Researcher: The target is arsenate reductase from Pseudomonadota: MDLTLWHNPRCSKSREAGKLLADRGVAHAIRLYLKEPPSAEEVMGLANRIGRPVSEIVRTKEKAYRALGLAAADDAALAMAISETPVLLERPILDDGRRAVIGRPPEDILTLN

The starting nanobody is: QVQLVESGGGLVQPGGSLRLSCAASGFPSDHLREKHMGWFRQAPGQGLEAVAAIFARYDYGYYADSVKGRFTISRDNSKNTLYLQMNSLRAEDTAVYYCAALFVDEDDEGTVYIYWGQGTLVTVSS

Here is the predicted structure of the unmutated complex.
Amino acid sequence: MDLTLWHNPRCSKSREAGKLLADRGVAHAIRLYLKEPPSAEEVMGLANRIGRPVSEIVRTKEKAYRALGLAAADDAALAMAISETPVLLERPILDDGRRAVIGRPPEDILTLN
Amino acid sequence: QVQLVESGGGLVQPGGSLRLSCAASGFPSDHLREKHMGWFRQAPGQGLEAVAAIFARYDYGYYADSVKGRFTISRDNSKNTLYLQMNSLRAEDTAVYYCAALFVDEDDEGTVYIYWGQGTLVTVSS
């Protein structure tokens, strides 16, 4: 099982999620999505693995969300906006390639399988 | 000096058409396609409303539901110009229309840098 943590090191909840995995010896890859932005297709896939629309994995309190007028956008447009502006992606996310879970609170990542 | 200059506004009857233009100059980059671009409007007594946008490096974006099928956003990178074709105009489309260009710092904080035009008035009235 190839686990990936979608991670922002400057986010306390994302760091806590990483610590939870490390404390339990859970092997995983780190996706620094701010430095390696996802494509729109990757965003759509991630939302599907979480089982939620893209509108529920976007950070609506970000200034970019308001500035880009994203309340009017559909999921395809939101996925493109996240791909061009990855700060819009909610984090942390633990992803095993078939399912994914948003770690808010961080402990929720432990519910993956 | 960064400038966005709108033109093409005016008085038009219901059902009519207008084409707004937004000429861009003075950007650190000379490529409109590298910026999120959009049209916003403000009707009297209303807040600012997003009308349509094109995302950086995509020919895709979105339209507000109130304008879908009637308005078309486009850009001409050779002229550094953004357009809004407005067809089947209604009285409720009356507003000052603003062009905006947006840069988002993609590092850690997502800081937004916005440049606005001065606006162009569209009045739809009999």

How does it sit?

Modeller: Its CDR2 lies against the target's Ala77 and Met80, CDR1 meets Leu68 and Glu84, and CDR3 covers Ala67 and reaches Arg10. All structures and binding effects here are computed, not measured. Numbering is sequential along each chain. Mutated residues are always the binder's, and the partners they touch are the target's.

Researcher: Take Y58K+D108Q. Tyr58 touches Met80 and Glu84 and hydrogen-bonds to Ser83, while Asp108 pairs with Arg10.

Modeller: Predicted binding is about the same, so the starting design stays. Lys58 keeps Met80 and forms a salt bridge with Glu84, while Gln108 has no stable partner. One bridge may offset the loss of the other.

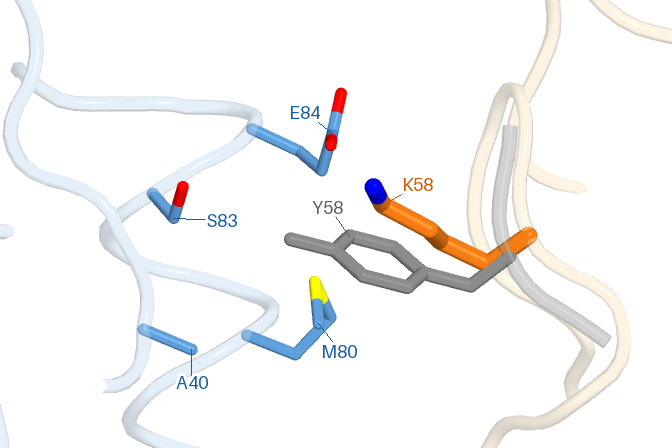
Y58K near target Met80, Ser83 and Glu84, with the old side chain gray, the new orange and target residues blue. These views use one predicted model apiece and draw its polar contacts as dashes; the text follows the consensus of the predictions, so the two can differ.

Researcher: And G110L? Gly110 only grazes Val87.

Modeller: It is predicted to bind better and becomes the working design. Leu110 reaches the target's Arg10, Leu34 and Val87, plausibly covering surface that glycine cannot. The pose also shifts, and binder Lys35 gains a salt bridge with Glu84.

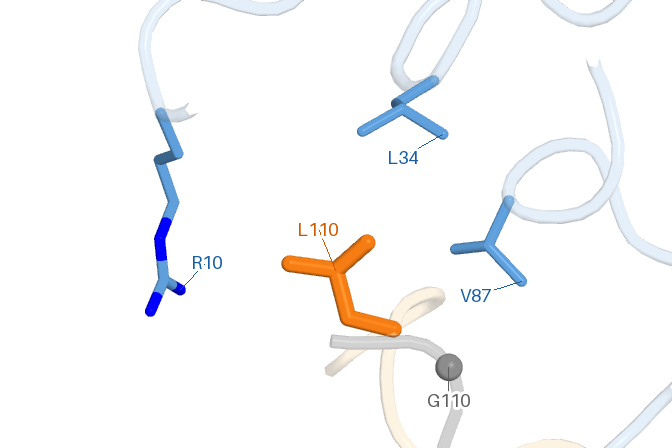
G110L with target Arg10, Leu34 and Val87.

Researcher: What about R57Y+Y60F+V104A? Arg57 pairs with Glu84, Tyr60 hydrogen-bonds to Asp74 and touches Ala77 and Met80, and Val104 brushes Thr85.

Modeller: The variant is predicted to bind far worse and is dropped. No reliable pose emerges. Losing the charge and the hydroxyl could both matter, but this variant cannot separate the mutations.

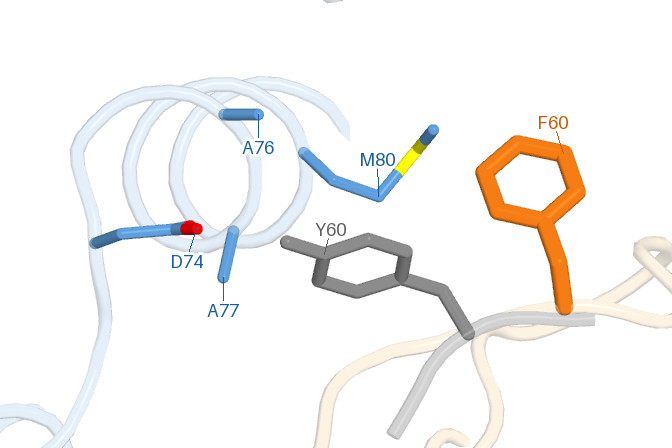
Y60F with target Asp74, Ala77 and Met80.

Researcher: L102V shortens a side chain resting on Leu68.

Modeller: Computed binding hardly changes, and it is not kept. Val102 touches Ala67 and Leu68, so the smaller hydrophobic group seems sufficient.

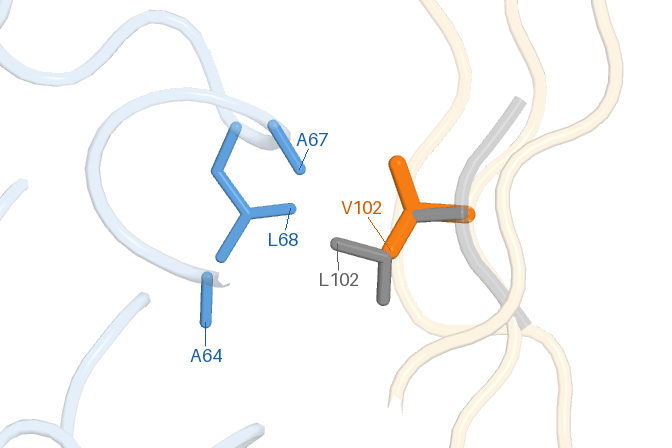
L102V with target Ala67 and Leu68.

Researcher: How about E109P+I114F? Glu109 skims target Leu34, and Ile114 touches Ala67.

Modeller: The pair outperforms in silico and is carried forward. Pro109 settles against Leu34, and Phe114 keeps Ala67. Proline may stiffen the loop, though neither mutation can be credited alone.

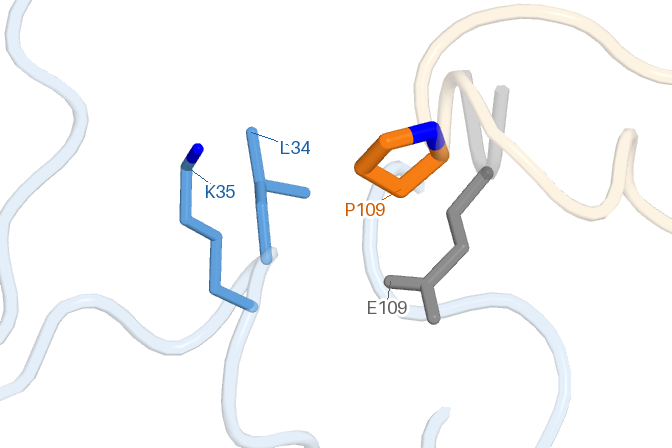
E109P with target Leu34 and Lys35.

Researcher: H36Y+V104Q? His36 touches Leu68 and Glu84 and hydrogen-bonds to Thr85, which Val104 also contacts.

Modeller: This is predicted to weaken binding and is discarded. Tyr36 retains only Leu68, and Gln104 makes glancing contacts. The looser hold around Thr85 is a likely cost.

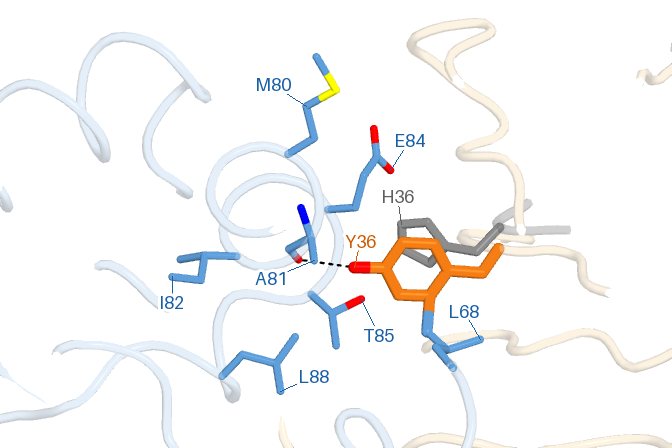
H36Y with target Leu68, Glu84 and Thr85.

Researcher: V112F enlarges a residue that scarcely reaches Thr85.

Modeller: It is computed to be roughly neutral, so valine stays. Phe112 meets Lys63 and Ala64, but losses elsewhere, including binder Leu102's contact with Ala64, may cancel the gain.

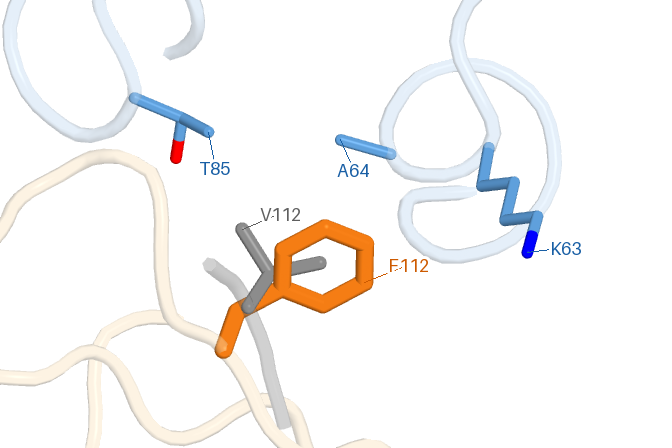
V112F with target Lys63, Ala64 and Thr85.

Researcher: And F55L? Phe55 lies against Leu70, Ala77, Met80 and Ala81.

Modeller: Predicted binding is similar, and the working design stands. Leu55 keeps all but Leu70, suggesting that this patch needs a hydrophobic group more than a ring.

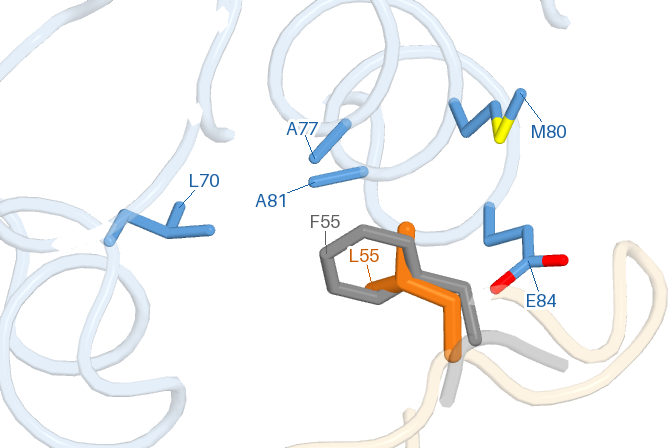
F55L with target Leu70, Ala77, Met80 and Ala81.

Researcher: Consider Y60L+F114Y. Tyr60 bonds to Asp74 and covers Ala76, Ala77 and Met80, while Phe114 touches Ala67.

Modeller: It underperforms in silico and is set aside. Tyr114 keeps Ala67, but Leu60 merely grazes Met80, which makes position 60 the likelier cause.

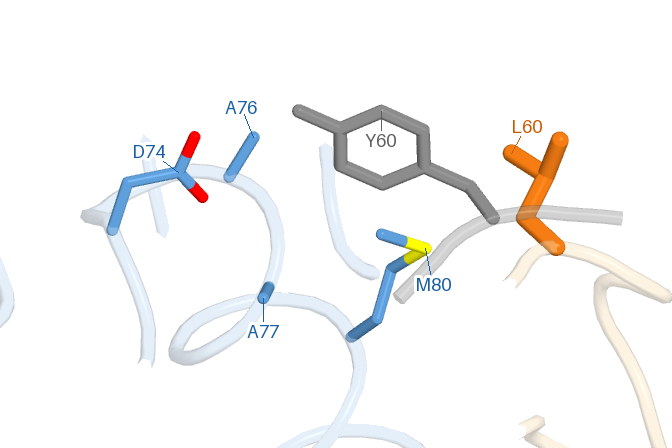
Y60L with target Asp74, Ala76, Ala77 and Met80.

Researcher: K35L+G61A+L102V? Lys35 now lacks a steady partner, Gly61 brushes Ala77, and Leu102 touches Ala64 and Leu68.

Modeller: Together they are predicted to improve binding, and all are kept. Leu35 rests against Glu84, Ala61 has no lasting contact, and Val102 retains Leu68. Since L102V alone is neutral in an earlier design, Leu35's packing may contribute, but it is not isolated.

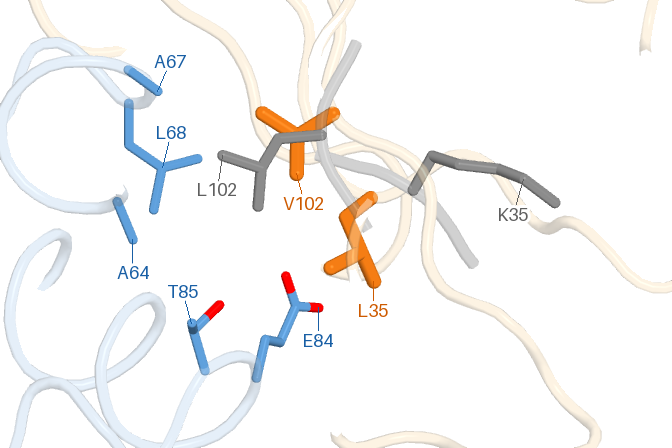
L102V and K35L with target Ala64, Leu68 and Glu84.

Researcher: Y58W changes the ring lying on Met80 and Glu84.

Modeller: It is computed to be favorable and joins the working design. Trp58 has the same partners, and its larger ring probably covers them more fully.

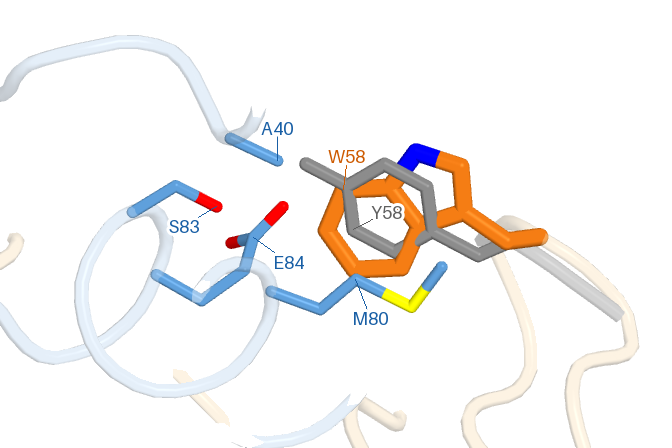
Y58W with target Met80 and Glu84.

Researcher: What of E34L+V112F? Glu34 has no stable contact, and Val112 skims Thr85.

Modeller: This variant is predicted to bind better and is adopted. Phe112 now lies against Thr85 and binder Phe55 gains Leu68, while binder Leu34 has no steady partner. Given V112F's earlier neutrality, the contacts leave the cause unclear.

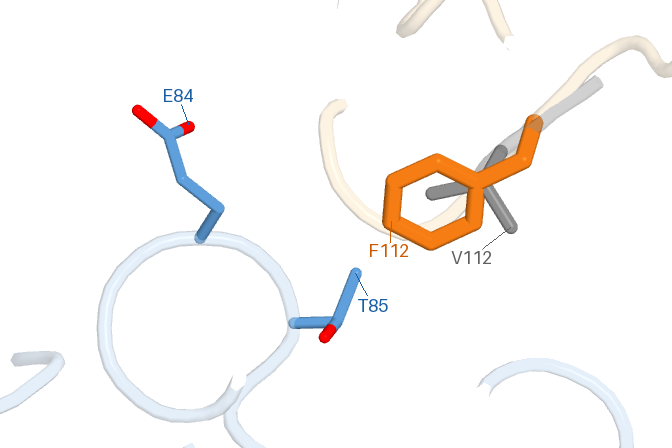
V112F with target Glu84 and Thr85.

Researcher: W58L puts leucine where tryptophan covers Met80 and Glu84.

Modeller: That is predicted to impair binding, so tryptophan stays. Leu58 reaches only Met80, supporting the idea that a broad ring helps by spanning both.

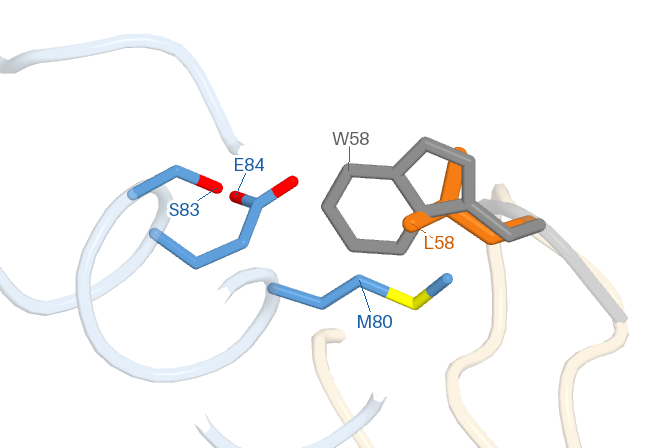
W58L with target Met80 and Glu84.

Researcher: F112K replaces the ring on Thr85 with a charged chain.

Modeller: It is predicted to strengthen binding and is kept. Lys112 hydrogen-bonds to the backbone of Glu84. A flexible donor may suit this polar spot better than valine or phenylalanine.

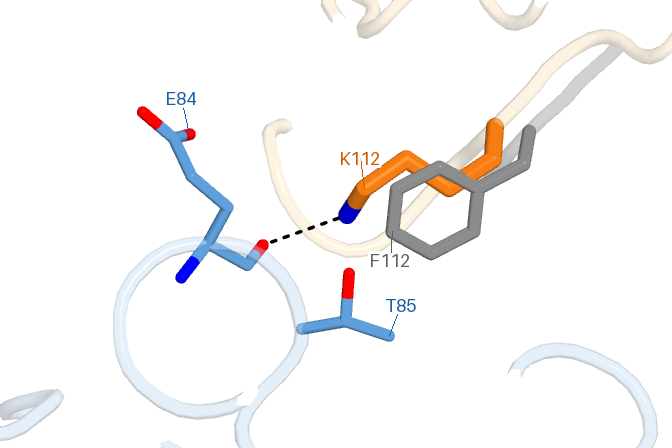
F112K with target Glu84 and Thr85.

Researcher: R57F+Y62W+K112H? Arg57 pairs with Glu84, and Lys112 bonds to its backbone. Tyr62 bonds to Leu68's backbone and touches Ala72, Ala73 and Ala77.

Modeller: The variant is computed to be highly unfavorable and is dropped. With no dependable pose, its contacts are unknown. Lost positive charge near Glu84 or crowding by tryptophan could be responsible.

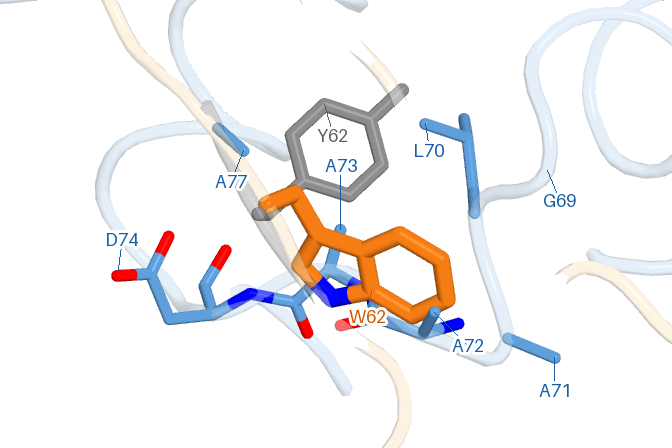
Y62W laid onto the earlier design's pose, with target Ala72, Ala73 and Ala77.

Researcher: And Y60F alone? Tyr60 still bonds to Asp74 and covers Ala76, Ala77 and Met80.

Modeller: It is predicted to bind far worse, so tyrosine stays. The pose becomes uncertain although only a hydroxyl is removed. That points to the Asp74 hydrogen bond, and fits both earlier variants lacking Tyr60.

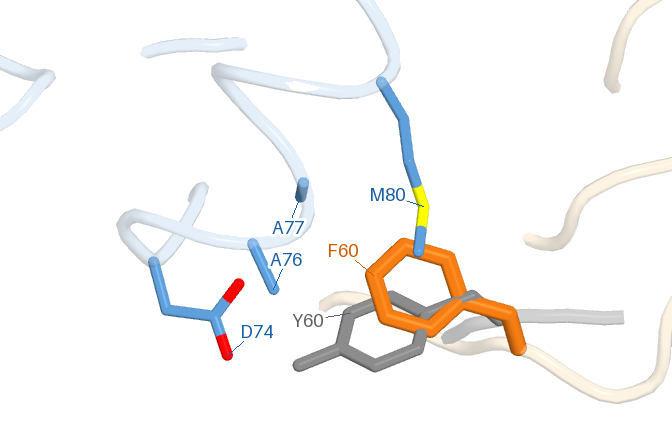
Y60F laid onto the earlier design's pose, with target Asp74, Ala77 and Met80.

Researcher: How about R33N+V102M? Arg33 forms a salt bridge with Glu84, and Val102 touches Leu68.

Modeller: It underperforms severely in silico and is rejected. The pose shifts, and neither new residue holds a contact. The lost bridge, a poor fit of unbranched methionine, or both may explain it.

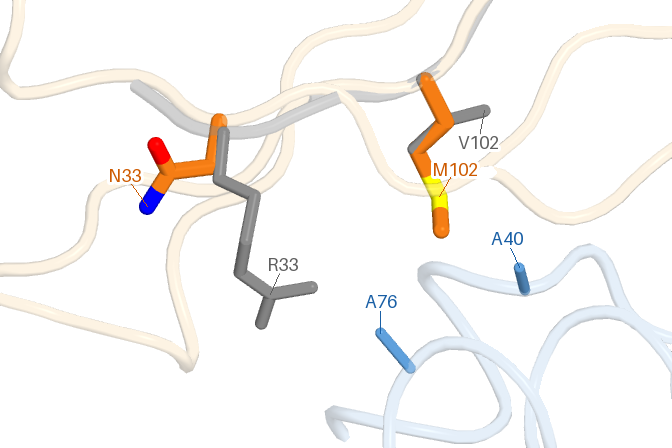
V102M and R33N with target Ala40 and Ala76, the old binder laid onto the new pose.

Researcher: Which design is best overall?

Modeller: The working design after F112K, which is predicted to bind far better than the start. It carries E34L+K35L+Y58W+G61A+L102V+E109P+G110L+V112K+I114F: QVQLVESGGGLVQPGGSLRLSCAASGFPSDHLRLLHMGWFRQAPGQGLEAVAAIFARWDYAYYADSVKGRFTISRDNSKNTLYLQMNSLRAEDTAVYYCAAVFVDEDDPLTKYFYWGQGTLVTVSS

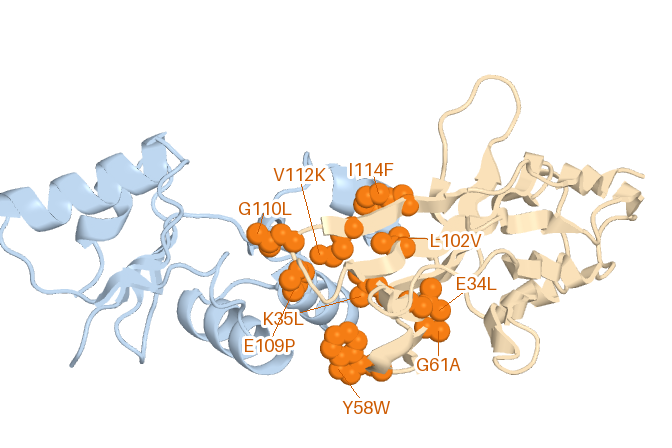
The final complex, with the target pale blue, the binder pale orange and side chains that differ from the start as orange spheres.

Researcher: What does this target want from a binder?

Modeller: The predictions favor hydrophobic cover over the target's Ala67, Leu68, Ala77 and Met80, with polar anchors around it. On the binder, that means phenylalanine or leucine at 55, a broad ring at 58, and valine or leucine at 102, with Phe114 alongside. Leucine at 110 extends the contact surface.

The clearest anchor is binder Tyr60, whose hydroxyl meets Asp74. Target Glu84 is surrounded by salt bridges from Arg33 and Arg57 and a backbone hydrogen bond from Lys112, while His36 and Tyr62 bond to Leu68's backbone.

The predictions argue against removing Tyr60's hydroxyl or putting leucine at 58. Replacing the binder's Arg33, His36, Arg57 or Tyr62 also looks risky, though that evidence comes only from combined mutations.